# Editing a nanobody against a DUF1893 domain-containing protein

Target, a bacterial DUF1893 domain-containing protein: MKEWQEKIDDLQQAGLTLQVEKAGRVIFASAEPMLKPLLLCLQRRRSDMAGATVIDKIVGRAAAYLCVEGKVAEVITPLASHGAQEVLQQAGIPLQAQRVVAQIMNRDNTGPCPMEQLAGQARSAEEFYQALSARIAVKQAQE

Starting nanobody binder, numbered sequentially along the chain: QVQLQESGGGLVQAGGSLRLSCAASGNIFSIKLMGWYRQAPGKEREFVAAISKGGGTLYADSVKGRFTISRDNAKNTVYLQMNSLKPEDTAVYYCASDFEEYWGQGTQVTVSS

A model of the two together, with the target as the first chain:
């Protein structure tokens, strides 16, 4: 029995993109695409996220940085990138992935997705989180 | 802008049943996940159940086999059928959208022994 593969199956059967668990309890769940669910979990549930298990549909470098910033205990995903492996390994966070690819591509398959490009410029989880947070702060001020 | 309104709470004897409803209004087509959370006095809010737009479901272990979440897309309403109720199910039940971005005001469920 591969417990982490069962968690991937459950995520997929429920139609979720993100499920965060701690002490056997679901603390956050989302069906929204991309990086937003993980970012909002980190912003709204930071203390709960520390030591949690993250099950995420796709984990690239950007998602890995957010998991490091959230101090999660492990990451489980059907699909990870080499950048995610590097980031999580450097932080000592276990990664369970069914598939690993060189990079997460944009919707048109012409290059890395925009958040992966931003993450590639960062040298740490903190640097990435600050850069991402600044972008959100600018958008909120413009409203 | 989404508004969520719970109904169906009340007082019920242990072993009984209740059906909660959560009606969604506003820009509801953007919501991909709806769920139920509950909070008992003096305890942290806990996840109960969720249903995705495609009908996939997720349940907390404490309610599996007793609670069923469902949705009626024509009415933009999510239901929580609660069977075999126990005193420990007593709580305010909240309907919530994806990201916990939108919340209802809550409906009280009290299960007497």
């Amino acid at each position: 029995m591969k417990e982490w593969q069962e968690k991937i199956d459950d995520l997929q059967q429920a139609g979720l993109t993100l499920q965060v668990e701690k002490a056997g309890r679901v603390i956050f769940a989302s069906a929204e695409p991309m990086l937003k669910p993980l970012l909002l979990c980190l912003q709204r549930r930071r203390s709960d996220m520390a030591g949690a298990t993250v099950i995420d549909k796709i984990v690239g470098r950007a998602a890995a940085y957010l998991c490091v910033e959230g101090k999660v205990a492990e990451v489980i995903t059907p699909l990870a990138s080499h950048g995610a492996q590097e980031v999580l390994q450097q932080a000592g966070i276990p990664l369970q992935a069914q598939r690993v690819v060189a990079q997460i591509m944009n919707r048109d398959n012409t290059g890395p997705c925009p958040m992966e490009q931003l993450a590639g410029q960062a040298r740490s989880a903190e640097e990435f989180y600050q850069a991402l947070s600044a972008r959100i702060a600018v958008k909120q001020a413009q409203e | 802008q989404v508004q969520l309104q719970e109904s169906g709470g009340g007082l019920v004897q242990a072993g009984g049943s209740l059906r909660l409803s959560c009606a969604a209004s506003g820009n509801i087509f953007s919501i991909k996940l709806m769920g139920w959370y509950r909070q008992a006095p003096g305890k942290e809010r806990e996840f109960v159940a969720a249903i995705s737009k495609g009908g996939g479901t997720l349940y907390a272990d404490s309610v599996k086999g007793r609670f069923t979440i469902s949705r009626d897309n024509a009415k933009n309403t999510v239901y929580l059928q609660m069977n075999s109720l126990k005193p420990e199910d007593t709580a305010v039940y909240y309907c919530a959208s994806d990201f916990e971005e939108y919340w209802g005001q809550g409906t009280q469920v009290t299960v007497s022994s």

All structures here are modelled, and every effect on binding is computed from those models rather than measured.

## Design 1: p.Leu33Phe/p.Ser52Ala/p.Phe99Asn

Problem: Binder Leu33 (CDR1) rests against target Leu16, Ala29 and Ser30, and binder Ser52 (CDR2) hydrogen-bonds to the target's Ala14 backbone. Binder Phe99 (CDR3) covers a target patch including Pro37 and Leu40. How do these edits compare with the start?

Solution: The design ranks far lower, and the start remains the running best. No reliable pose emerges, so contacts cannot identify the cause. Crowding at position 33 and loss of the serine hydroxyl are both plausible.

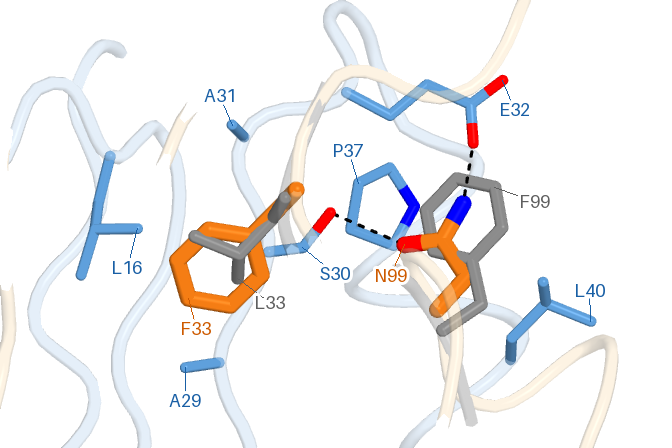
The edits p.Phe99Asn and p.Leu33Phe, old side chains gray and new ones orange, with target residues including Leu16, Ser30 and Leu40 in blue. The close-ups each come from a single predicted structure, whose polar contacts are dashed; the text counts only contacts that most of the models share.

## Design 2: p.Lys32Tyr/p.Asp98Glu/p.Phe99Ser

Problem: Binder Lys32 (CDR1) lies along target Ala31, Glu32 and Pro33. Binder Asp98 (CDR3) hydrogen-bonds to target Ser30 and the Ala31 and Glu32 backbone. What happens when both change and the binder's Phe99 ring leaves target Pro37 and Leu40?

Solution: Computed binding goes up, making this the running best. Binder Tyr32 touches the same residues as lysine did, Glu98 keeps the hydrogen bonds, and Leu33 now reaches target Ala31. Binder Ser99 meets target Phe28 and Leu40 and hydrogen-bonds to Ser30. An aromatic ring may suit the target's proline, but no edit can be credited alone.

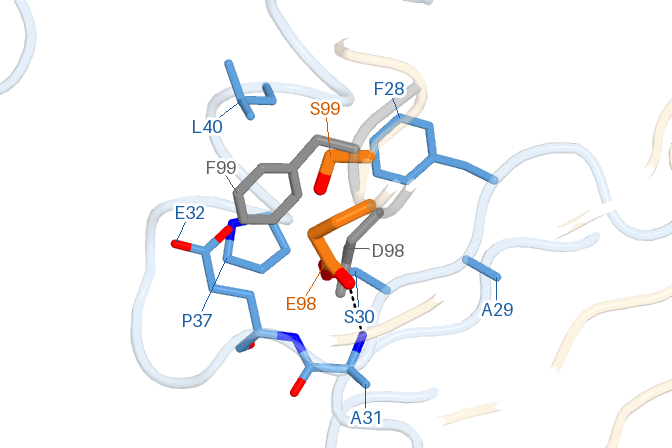
The edits p.Phe99Ser and p.Asp98Glu beside target Phe28, Ser30, Glu32 and Leu40.

## Design 3: p.Ile28Thr

Problem: Binder Ile28 (CDR1) has no lasting contact with the target. Does a smaller, more polar residue matter here?

Solution: Predicted affinity is about the same, and the running best stands. Threonine makes no lasting contact either, which probably explains the indifference.

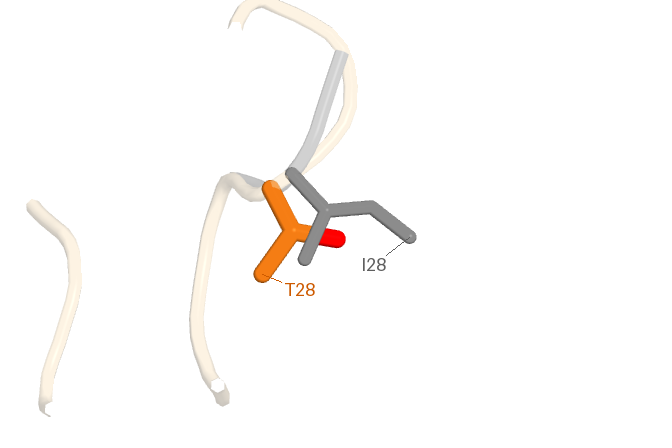
The edit p.Ile28Thr, with no target residue near enough to draw.

## Design 4: p.Tyr32Trp/p.Ser52Gly/p.Gly56Asp

Problem: Binder Tyr32 lies along target Ala31 to Pro33. In CDR2, binder Ser52 bonds to the target's Ala14 backbone, and binder Gly56 grazes target Gln13 and Ala14. What do a larger ring, a lost hydroxyl and an added acid do?

Solution: They are expected to hurt greatly and are dropped. The model finds no convincing placement, leaving the cause open. Glycine cannot replace serine's side-chain hydrogen bond, and aspartate may fit poorly at position 56.

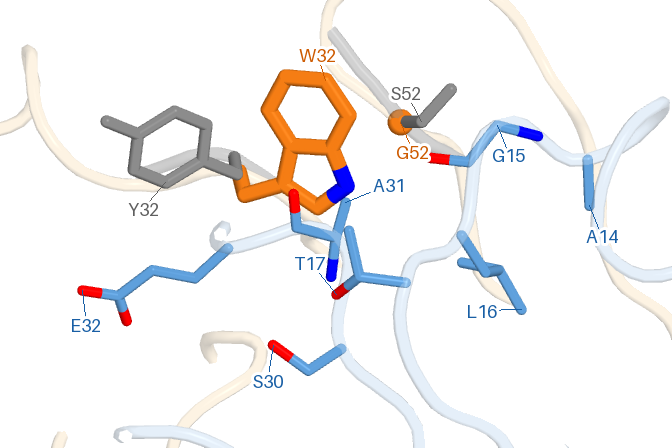
The edits p.Tyr32Trp and p.Ser52Gly, laid onto the earlier pose, near target Ala14, Gly15, Ala31 and Glu32.

## Design 5: p.Glu100Lys

Problem: Binder Glu100 (CDR3) touches target Phe28 and forms a salt bridge with target Arg45. What follows from reversing its charge?

Solution: Computed binding goes down, so glutamate stays. Lysine puts a positive charge near target Arg45, and binder Ser99 loses its hydrogen bond to target Ser30. Trading attraction for repulsion is the likely cost.

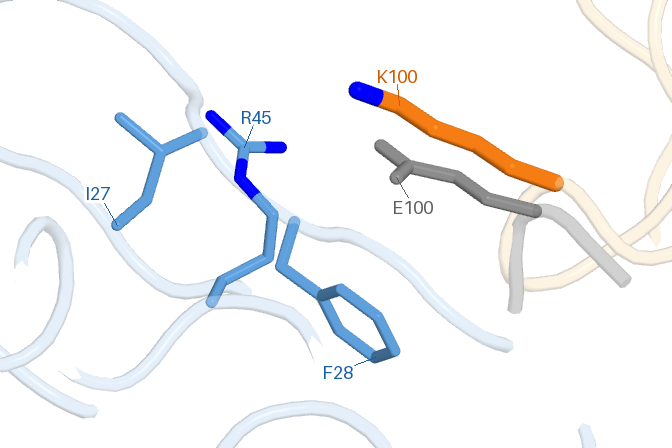
The edit p.Glu100Lys with target Ile27, Phe28 and Arg45.

## Design 6: p.Ser99Gly

Problem: Binder Ser99 contacts target Phe28 and Leu40, hydrogen-bonds to Ser30, and bonds through its own backbone to target Arg44. What does removing its side chain do?

Solution: The design ranks about level, and the running best keeps serine. Glycine retains only the backbone bond to target Arg44, while binder Ser52 loses touch with target Gly15. The serine side chain at position 99 apparently adds little overall.

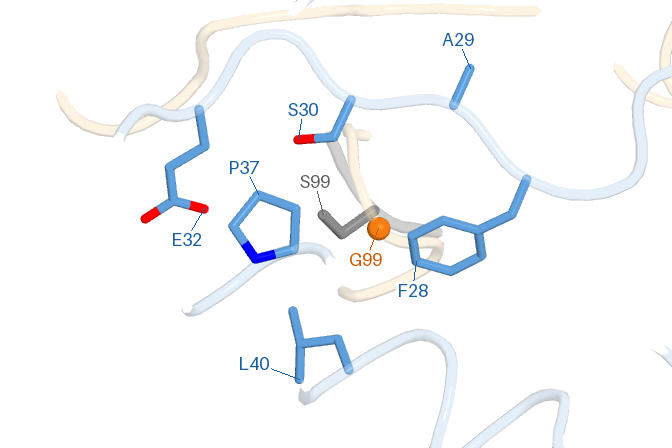
The edit p.Ser99Gly among target Phe28, Ser30, Pro37 and Leu40.

## Design 7: p.Tyr32Arg/p.Leu33Tyr/p.Glu98Ser

Problem: Binder Tyr32 and Leu33 together cover target Leu16 and Ala29 to Pro33, while binder Glu98 hydrogen-bonds to target Ser30, Ala31 and Glu32. How does replacing all three fare?

Solution: Predicted affinity is far lower, and nothing is carried forward. With no dependable pose, the explanation is tentative: serine may be too short for the acid's hydrogen bonds, and tyrosine too bulky for leucine's place.

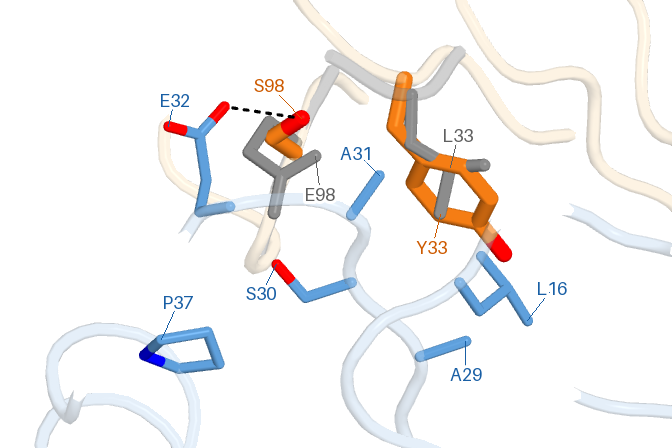
The edits p.Leu33Tyr and p.Glu98Ser near target Leu16, Ser30, Ala31 and Glu32.

## Design 8: p.Leu33Ala/p.Leu58Val

Problem: Binder Leu33 sits against target Leu16 and Ala29 to Ala31, and binder Leu58 (CDR2) against target Gln19 and Val26. What happens when both shrink?

Solution: Computed binding goes down sharply, and both leucines stay. The model cannot settle on a complex. Shorter side chains may leave gaps in the nonpolar packing, though their separate effects are unknown.

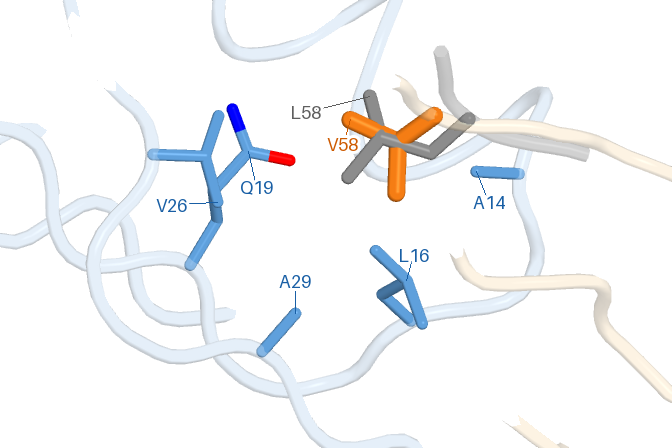
The edit p.Leu58Val with target Leu16, Gln19 and Val26.

## Design 9: p.Tyr32His/p.Leu58Tyr/p.Ser99Gly

Problem: Binder Tyr32 touches target Ala31 to Pro33, binder Leu58 meets target Gln19 and Val26, and binder Ser99 lies by target Phe28 and Leu40. Where does this combination rank?

Solution: It ranks far lower, lacks a trustworthy pose and is set aside. Since p.Ser99Gly alone is roughly neutral, suspicion falls on the smaller ring at position 32, the bulkier residue at 58, or the combination.

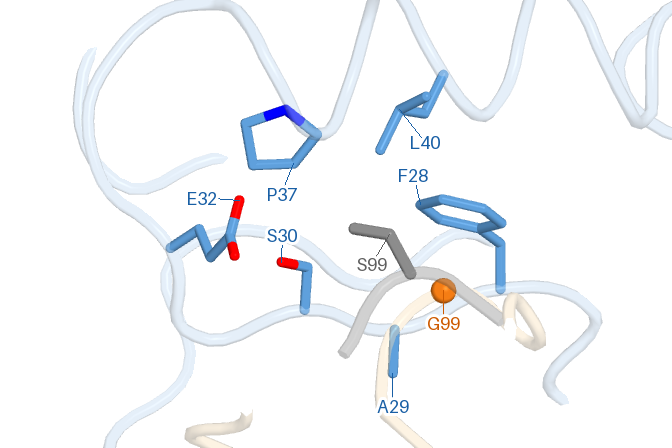
The edit p.Ser99Gly beside target Phe28, Ser30 and Leu40.

## Design 10: p.Glu98Asp

Problem: Binder Glu98 hydrogen-bonds to target Ser30 and the Ala31 and Glu32 backbone, close to the negative charge of Glu32. What does returning to the shorter acid do?

Solution: Predicted affinity is higher, and this becomes the running best. Aspartate keeps the same contacts, while binder Ser99 gains a backbone-to-backbone hydrogen bond with target Ala29. The shorter side chain may draw the loop closer, outweighing a new approach between like charges on binder Glu101 and target Glu32. This suggests that Design 2 owes its gain to one or both of its other edits.

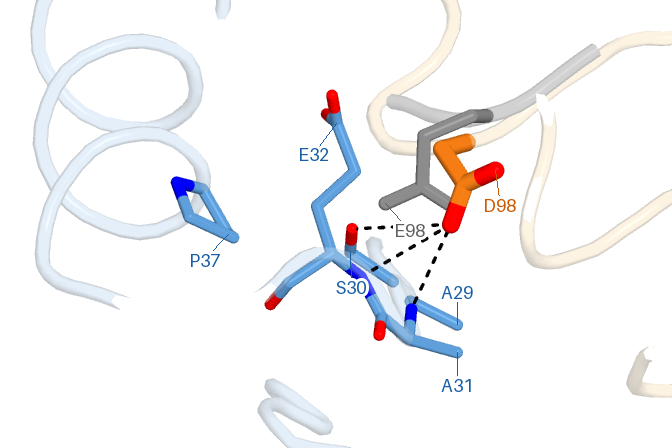
The edit p.Glu98Asp with target Ala29, Ser30, Ala31 and Glu32.

## Design 11: p.Tyr32His/p.Gly56Tyr/p.Leu58Gly

Problem: Binder Tyr32 rests on target Ala31 to Pro33, binder Gly56 skims target Gln13 and Ala14, and binder Leu58 contacts target Gln19 and Val26. What comes of redistributing their bulk?

Solution: A large loss of binding is predicted, leaving the running best unchanged. No clear pose is available to explain it. Losing leucine's packing, crowding position 56 or shrinking the ring at 32 could each contribute.

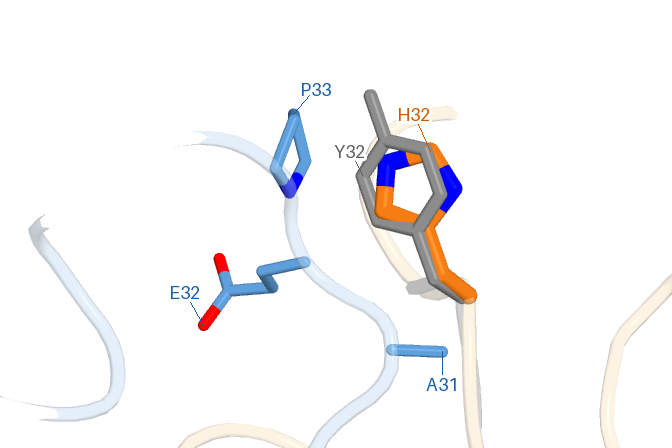
The edit p.Tyr32His, laid onto the earlier pose, beside target Ala31, Glu32 and Pro33.

## Design 12: p.Gly56Phe/p.Glu101Asp

Problem: Binder Gly56 only brushes target Gln13 and Ala14. Binder Glu101 (CDR3) forms a salt bridge with target Lys36, near target Glu32. How do an added ring and a shorter acid fare?

Solution: The pair is expected to hurt badly and is not kept. Its placement is too uncertain to read contacts. Aspartate may reach target Lys36 poorly, or the CDR2 loop may need glycine's flexibility. Every replacement of binder Gly56 so far accompanies a large drop, though always alongside other edits.

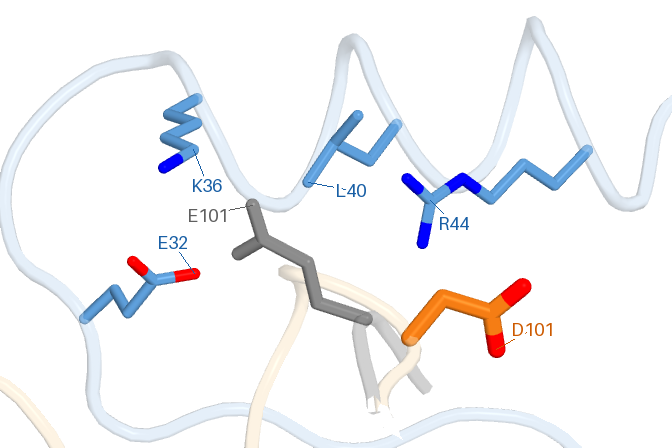
The edit p.Glu101Asp, laid onto the earlier pose, with target Glu32, Lys36, Leu40 and Arg44.

## Design 13: p.Glu100Gly

Problem: Binder Glu100 touches target Phe28, pairs with Arg45 and bonds through its backbone to Arg44. What happens without its side chain?

Solution: The design ranks lower, so Glu100 remains. Glycine makes only glancing contact with target Arg44. Binder Ser99 gains a bond to the target's Ala29 backbone but loses its Ser30 bond and Leu40 contact, and binder Asp98 stops resting against target Glu32. As with lysine, the missing salt bridge probably matters.

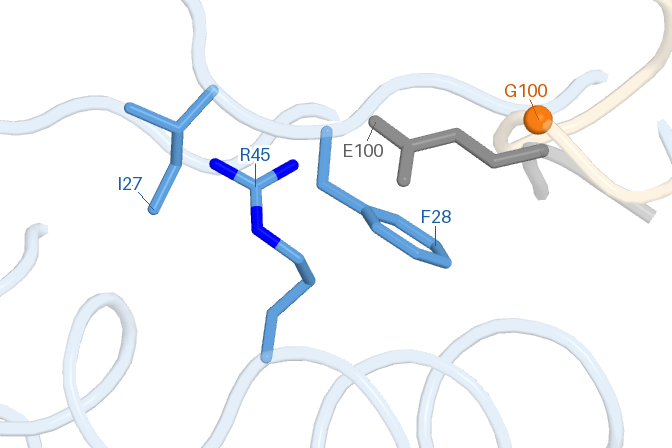
The edit p.Glu100Gly near target Ile27, Phe28 and Arg45.

## Design 14: p.Ile28Thr

Problem: Binder Ile28 still has no persistent target contact. Does threonine behave differently with Asp98 in the binder?

Solution: Computed binding is essentially unchanged, and isoleucine stays. Threonine again finds no regular partner, consistent with a position outside the interface.

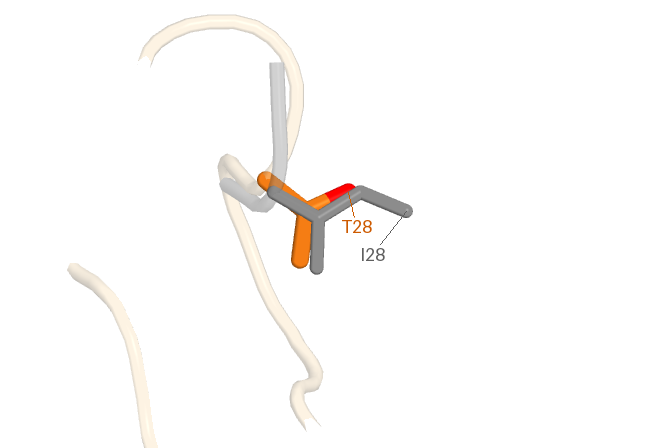
The edit p.Ile28Thr, with the target too distant to appear.

## Design 15: p.Phe29Ser/p.Ser99Asn

Problem: Binder Phe29 (CDR1) has no stable target contact. Binder Ser99 touches target Phe28 and Leu40 and hydrogen-bonds with Ala29, Ser30, Glu32 and Arg44. What do these edits do together?

Solution: They are expected to help, and both enter the running best. Binder Asn99 adds contact with target Pro37 and keeps serine's partners except Ala29, while binder Ser29 stays uninvolved. The longer polar side chain may fill the site better while still hydrogen-bonding, but neither edit is tested alone. Its presence here suggests that asparagine is not in itself the trouble in Design 1.

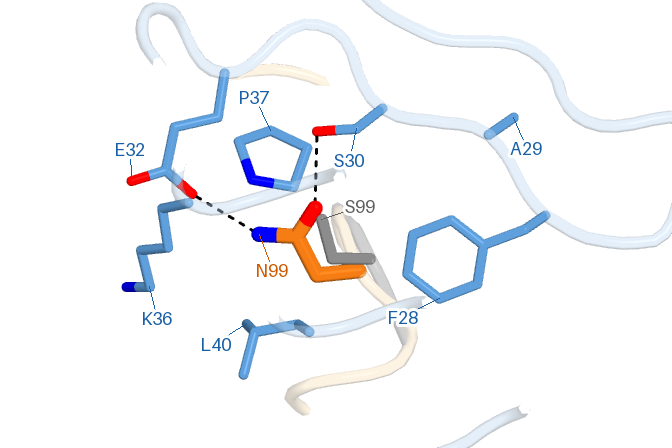
The edit p.Ser99Asn among target Phe28, Ser30, Glu32, Pro37 and Leu40.

## Design 16: p.Thr57Arg

Problem: Binder Thr57 (CDR2) lightly touches target Gln13 and Ala14. What does a long, positive side chain change?

Solution: Predicted affinity holds about steady, and the edit is not adopted. Arginine grazes the same residues, so it probably points mostly into solvent.

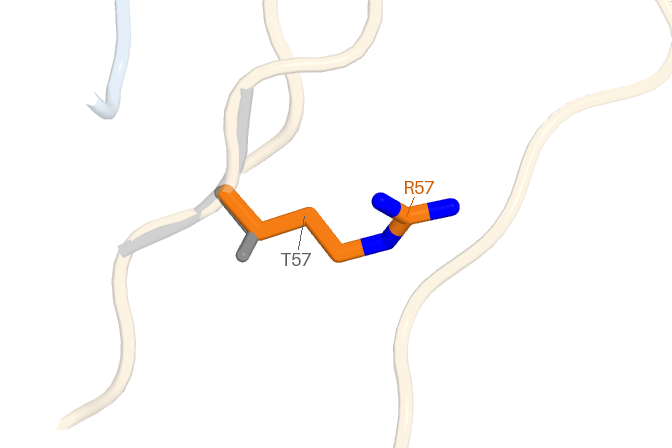
The edit p.Thr57Arg, with no target residue within drawing range.

## Design 17: p.Asp98Ser

Problem: Binder Asp98 hydrogen-bonds to target Ser30 and the Ala31 and Glu32 backbone. How does a neutral hydroxyl compare with its carboxylate?

Solution: Computed binding goes down steeply, and aspartate stays. Serine touches target Glu32 but makes none of those hydrogen bonds. A carboxylate can accept bonds from a hydroxyl and neighboring backbone amides at once, which likely explains why both acids hold this site and serine does not.

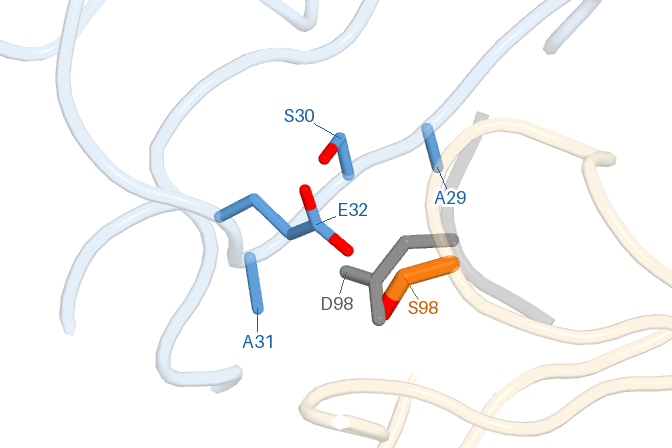
The edit p.Asp98Ser with target Ala29, Ser30, Ala31 and Glu32.

## Design 18: p.Asp98Ala

Problem: Binder Asp98 bonds to the target stretch from Ser30 to Glu32. How does a small nonpolar residue fare there?

Solution: It ranks far lower and is discarded. No credible pose emerges, but a methyl group cannot hydrogen-bond, which supports the inference that this site depends on the carboxylate.

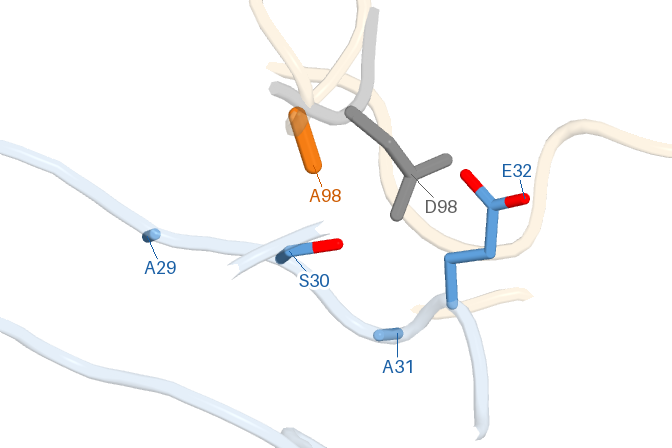
The edit p.Asp98Ala, laid onto the earlier pose, beside target Ala29, Ser30, Ala31 and Glu32.

## The edits carried forward: p.Phe29Ser/p.Lys32Tyr/p.Phe99Asn

Design 15 is the overall best, ranking far higher than the start with a confidently modelled interface.

Its sequence: QVQLQESGGGLVQAGGSLRLSCAASGNISSIYLMGWYRQAPGKEREFVAAISKGGGTLYADSVKGRFTISRDNAKNTVYLQMNSLKPEDTAVYYCASDNEEYWGQGTQVTVSS

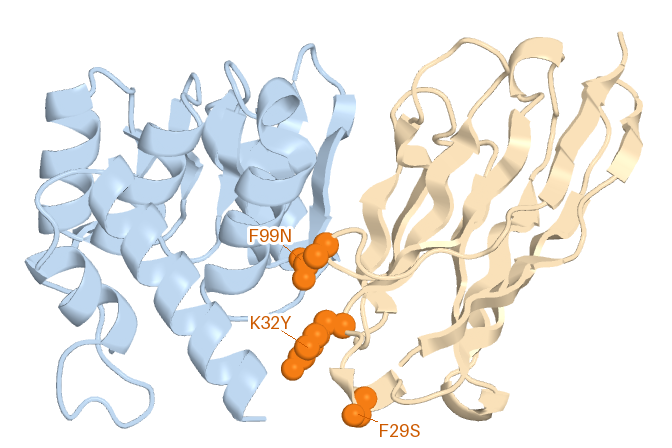
The final complex, target pale blue and binder pale orange, with side chains that differ from the start as orange spheres.

## What this target wants from a binder

The predictions favor a polar, acidic CDR3. Single edits give the clearest support for aspartate at binder position 98, bonding to target Ser30 and the adjoining backbone, and glutamate at 100, pairing with target Arg45. Binder Asn99, which combines hydrogen bonds with packing against target Phe28, Pro37 and Leu40, and binder Glu101, which pairs with target Lys36, are supported only by combined edits.

With the same caution, the predictions favor binder Tyr32 against target Pro33, leucines at 33 and 58 against target Leu16 and Val26, serine at 52 for the target's Ala14 backbone, and glycine at 56. Binder positions 28 and 57 appear indifferent to the edits tried.

The changes predicted to be worth avoiding are removing or lengthening the acid at 98, removing or reversing the charge at 100, and combinations that resize the two leucines, strip the hydroxyl from 52 or add a side chain at 56.